An aspartate on a helix of a Bradyrhizobium transcriptional repressor stands out in the site considered here: it carries a negative charge, yet sits between an isoleucine and a phenylalanine. The binder is a 122-residue nanobody, numbered sequentially along its chain rather than by an antibody scheme. All structures and effects described are computed predictions, untested by experiment.

Target sequence: MSDDELRNILIDFGIRPTRQRVSLIDLLLESERRPATIKSVVKHVQDNRRPISRATVRKSLRAFERSGLMSSCVAMGSRETCFTLNQLPANGSKADGR

Starting nanobody: QVQLQESGGGLVQAGGSLRLSCAVSGSTSNIISIGWYRQAPGKQREFVASIYRSGVTSYRDSVKGRFTISRDNAKNTVYLQMNSLKPEDTAVYYCNAFAVDLSGGPKKYNYWGQGTQVTVSS

That aspartate is target D12. At the start, the nanobody's CDR1 and CDR2 loops meet its helix, while CDR3 reaches across target F13, R66 to G68, N86 and Q87. Each new design is compared with the working design, meaning the best one so far.

Consider I32L+S50A, which is predicted to hurt binding. Binder I32, in CDR1, rests against target D12 and F13, whereas S50, in CDR2, makes no steady contact. The variant cannot be placed confidently on the target. Reshaping the contact at position 32 is a plausible cause, but the two substitutions are not separated.

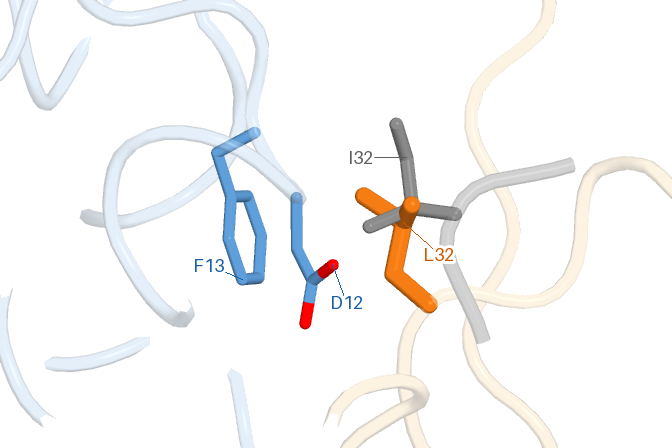
I32L beside target D12 and F13, with the old side chain in gray, the new one in orange and target residues in blue. Each close-up shows one of several predicted models, with close polar atoms joined by dashes; the text counts only contacts that most of the models share.

I32N, placed in the working design, seems unfavorable to predicted binding. Asparagine puts a polar amide where isoleucine offers hydrocarbon to the ring of target F13, and no reliable pose emerges. The position may need both the nonpolar character and the shape of isoleucine, which stays.

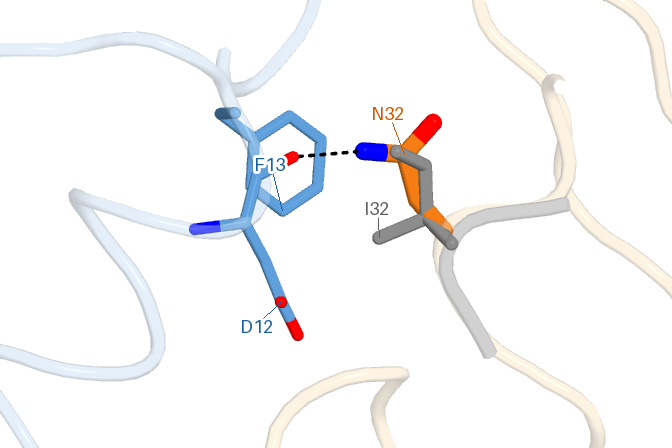
I32N with target D12 and F13.

The model suggests that R53K+S54R leaves affinity higher than before. In CDR2, K53 keeps the contact with target D12 and adds a backbone hydrogen bond to it. R54 gives up the serine's side-chain hydrogen bond to D12 but preserves the backbone one, and lies along target N8, I11 and D12. Broader coverage of the helix probably helps, although neither substitution can be credited alone. Both are carried forward.

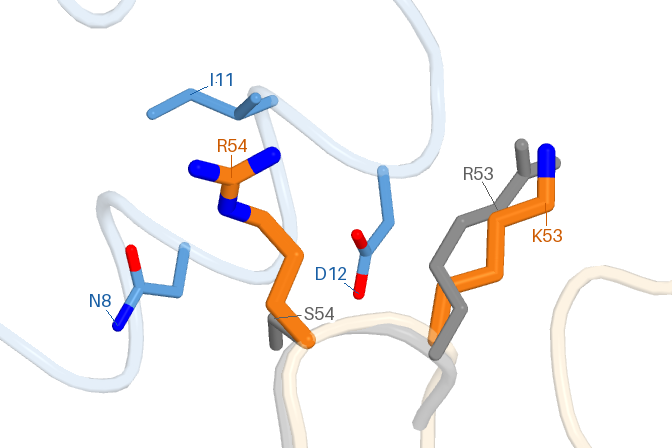
R53K+S54R with target N8, I11 and D12.

With I32H+Y52F, the modelled complex seems far more loosely bound. In the working design, binder I32 touches target F13, while Y52 of CDR2 sits against target I9, L88 and P89 and hydrogen-bonds to the backbone of Q87. The variant, which has no dependable pose, brings a polar ring to the first site and removes a hydroxyl from the second. Either could be costly.

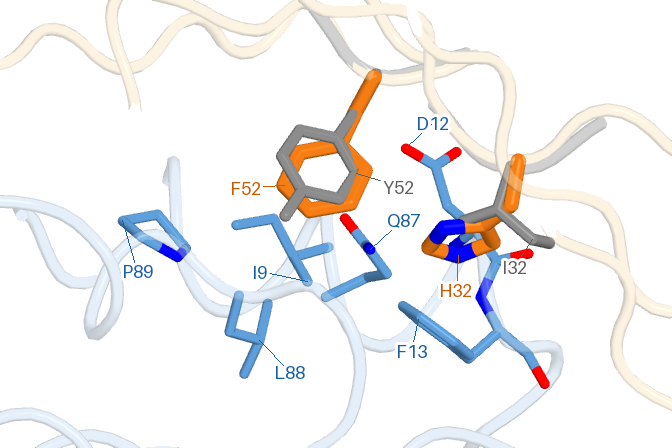
I32H+Y52F laid onto the earlier design's pose, with target I9, F13, Q87, L88 and P89.

In the computed complex, the Y52F variant binds far less favorably than the working design. Phenylalanine keeps the ring and lacks only the hydroxyl, yet its placement becomes uncertain. This points to the hydrogen bond with target Q87 as an important anchor, and shows that the previous loss need not involve I32H.

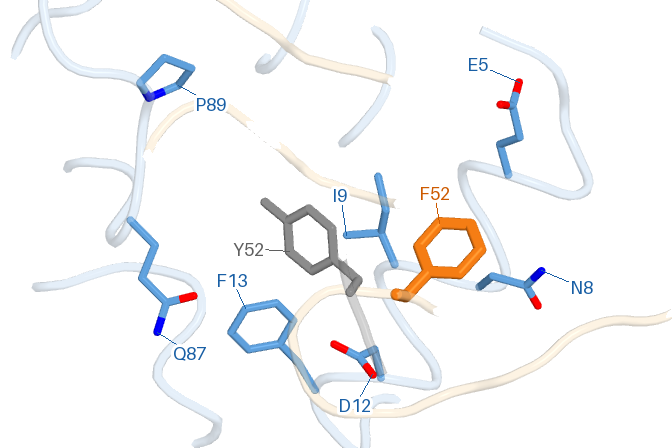
Y52F among target residues including I9, F13, Q87 and P89.

Take K108T, which is predicted to help binding. Binder K108, in CDR3, hydrogen-bonds to target S71 and leans on N86, whereas threonine only grazes G68 and N86. Elsewhere, binder S58 gains a hydrogen bond to the backbone of target P89. The starting lysine lies near target K94, so relief of charge repulsion may contribute, as may a small shift in how the nanobody sits. T108 joins the working design.

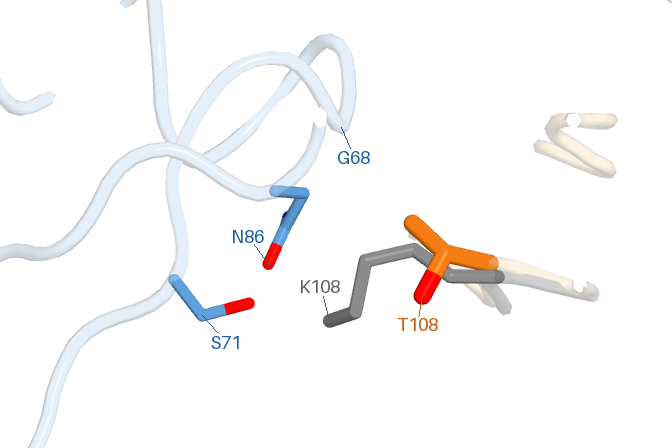
K108T with target G68, S71 and N86.

Y59E appears to be of little consequence for predicted binding. Neither tyrosine nor glutamate at this CDR2 position makes a lasting contact with the target, which probably explains why even a new charge is tolerated. The working design keeps Y59.

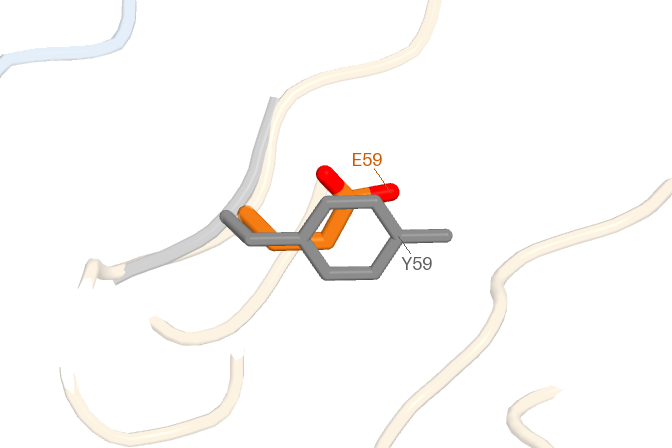
Y59E, with no target residue close enough to be drawn.

According to the model, R54N leaves affinity far lower than before. In the working design, binder R54 covers target N8, I11 and D12, and forms both a backbone hydrogen bond and a salt bridge with D12. Asparagine yields no convincing pose. Being short and neutral, it presumably replaces neither the arginine's reach nor its charge.

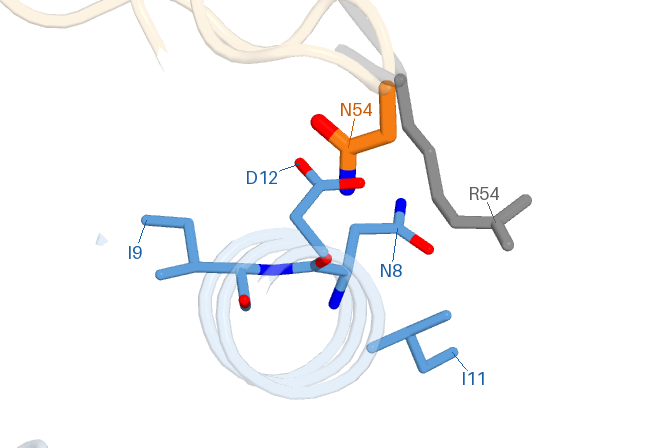
R54N laid onto the earlier design's pose, with target N8, I9, I11 and D12.

With V56L, the complex is expected to be much more loosely bound. Binder V56, in CDR2, fits against target E5 and I9, a helical turn apart. Leucine is just one carbon larger, but it branches farther from the backbone, and the variant finds no settled position. The space seems to suit a compact side chain.

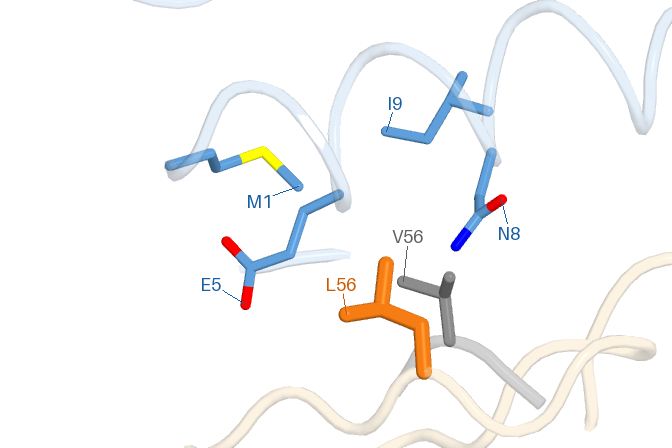
V56L with target M1, E5, N8 and I9.

Modelled with the target, the Y52L variant binds far less favorably than the working design. Binder Y52 here contacts target I9 and P89, while the leucine variant cannot be positioned reliably. Together with Y52F, this suggests that a hydrophobic side chain alone is not enough.

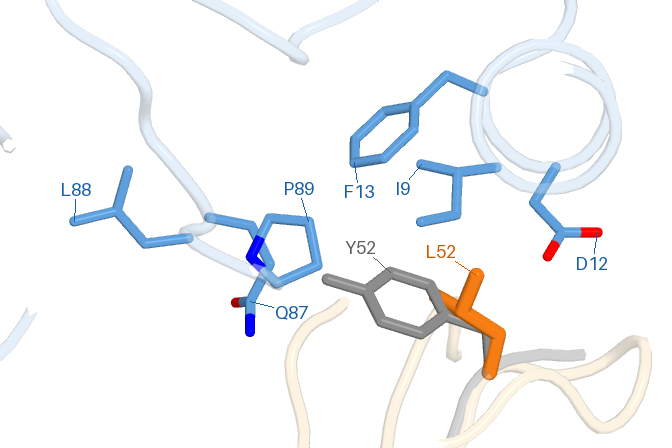
Y52L laid onto the earlier design's pose, with target I9, Q87, L88 and P89.

Now consider Y59L, which leaves predicted binding about the same. Like tyrosine and glutamate, leucine has no steady partner on the target. Binder R54 picks up a hydrogen bond to target N8, but without evident overall benefit, and the substitution is not kept.

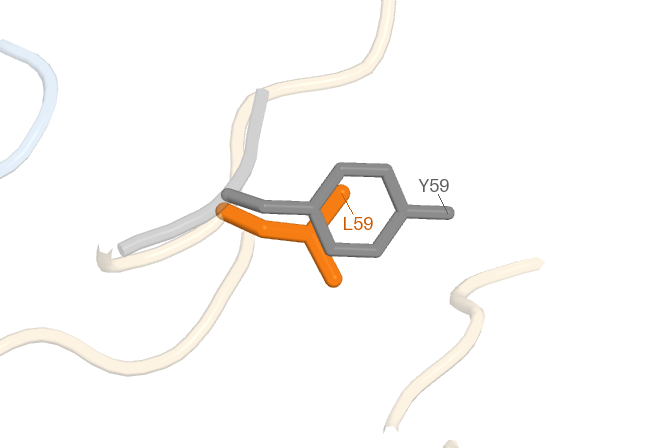
Y59L, with no target residue near enough to appear.

In the working design, V56W seems strongly unfavorable to predicted binding. Where valine touches target E5 and I9, tryptophan spreads over N8, I9 and P89 and hydrogen-bonds to D12. Its neighbors rearrange: binder R54 gains hydrogen bonding to target N8, but Y52 moves from target I9 to D12, I32 loses touch with D12, and K53 loses its backbone hydrogen bond. The bulky ring apparently makes its own contacts at the expense of a better overall fit.

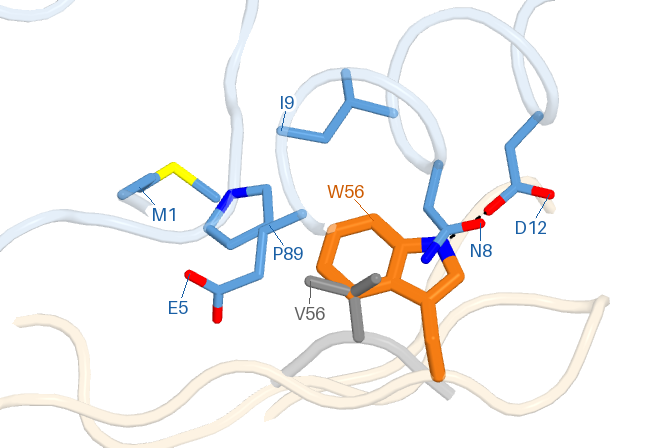
V56W with target E5, N8, I9, D12 and P89.

The model puts the affinity of V100L far below that of the working design. Both side chains at this CDR3 position touch target G68. However, binder L102 loses its contact with target S67, and binder S58 its hydrogen bond to the P89 backbone. Glycine allows a very close approach, so a longer side chain facing it may prop the surfaces apart.

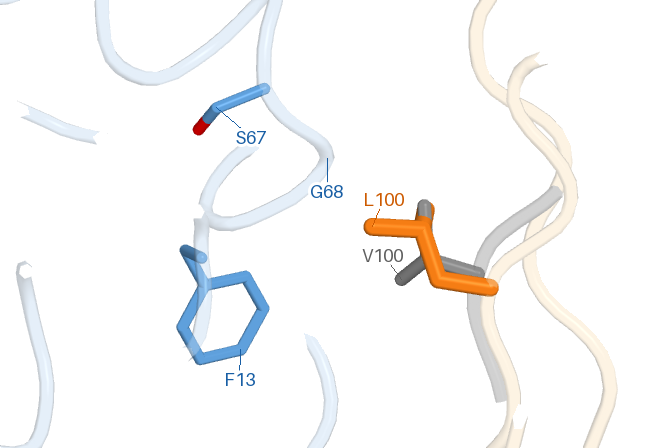
V100L with target F13, S67 and G68.

With S33E+F98L, the predicted complex looks far more weakly held. Binder S33, in CDR1, has no steady contact, but F98, in CDR3, spans target F13, N86 and Q87. The variant gives no trustworthy pose. Losing the broad aromatic ring is a likely cause, though the added negative charge cannot be excluded.

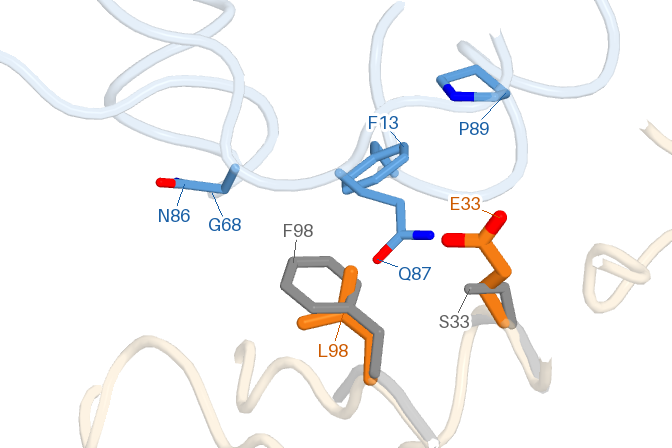
S33E+F98L laid onto the earlier design's pose, with target F13, N86 and Q87.

In the modelled complex, the S58L variant binds more favorably than the working design. Serine at this CDR2 position touches target P89 and hydrogen-bonds to the backbone of P89 and A90. Leucine instead nestles against target M1 and L88. Binder Y52 meanwhile leaves P89 and gains hydrogen bonds to target Q87 and the L88 backbone. Nonpolar packing and a better anchored tyrosine seem to outweigh the lost bonds, and L58 is carried forward.

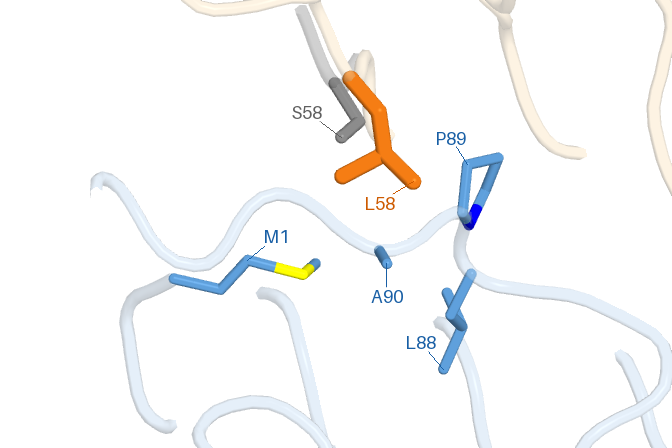
S58L with target M1, L88, P89 and A90.

Turn to Y52H+T108R, which is predicted to hurt binding greatly. Binder Y52 lies against target I9 and L88 while hydrogen-bonding to Q87 and the L88 backbone, and T108 contacts target G68. The variant's placement is unresolved. Histidine may be too short to make the tyrosine's bonds, and arginine restores a long, positive side chain at 108, but their separate effects are unknown.

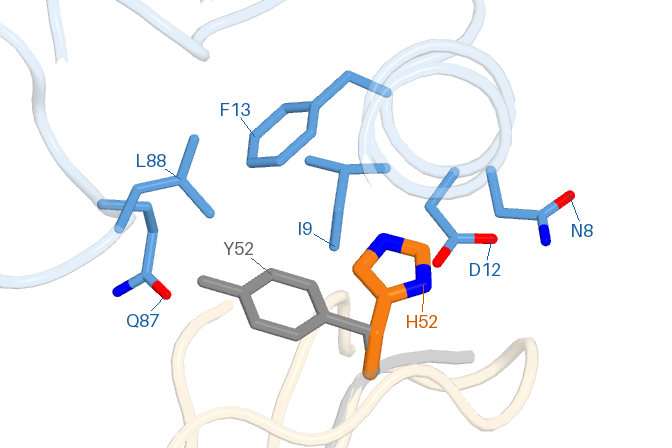
Y52H laid onto the earlier design's pose, with target I9, F13, Q87 and L88.

The best design overall is R53K+S54R+S58L+K108T, with a confidently modelled interface and far better predicted binding than the start.

Final nanobody: QVQLQESGGGLVQAGGSLRLSCAVSGSTSNIISIGWYRQAPGKQREFVASIYKRGVTLYRDSVKGRFTISRDNAKNTVYLQMNSLKPEDTAVYYCNAFAVDLSGGPKTYNYWGQGTQVTVSS

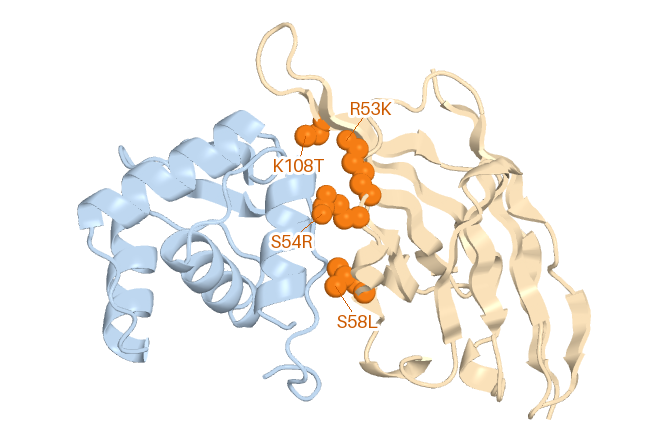
The whole final complex, with the target in pale blue, the binder in pale orange and the side chains that differ from the start as orange spheres.

The predictions favor a binder that holds both the target's D12 helix and its loop from N86 to P89. Along the helix, they favor binder K53 and R54 together, with backbone hydrogen bonds to D12 and a long, positive side chain at 54, and isoleucine at 32 against target F13. Between helix and loop, they favor tyrosine at binder position 52, hydroxyl included, and probably an aromatic ring at 98. Leucine at 58 suits the nonpolar target residues M1 and L88.

Elsewhere, compact side chains fare best: valine at binder positions 56 and 100, and threonine in preference to lysine at 108. Position 59 tolerates both a charged and a nonpolar replacement. The changes to avoid, on these predictions, are enlarging either valine, replacing Y52, and putting a short, neutral residue in place of R54.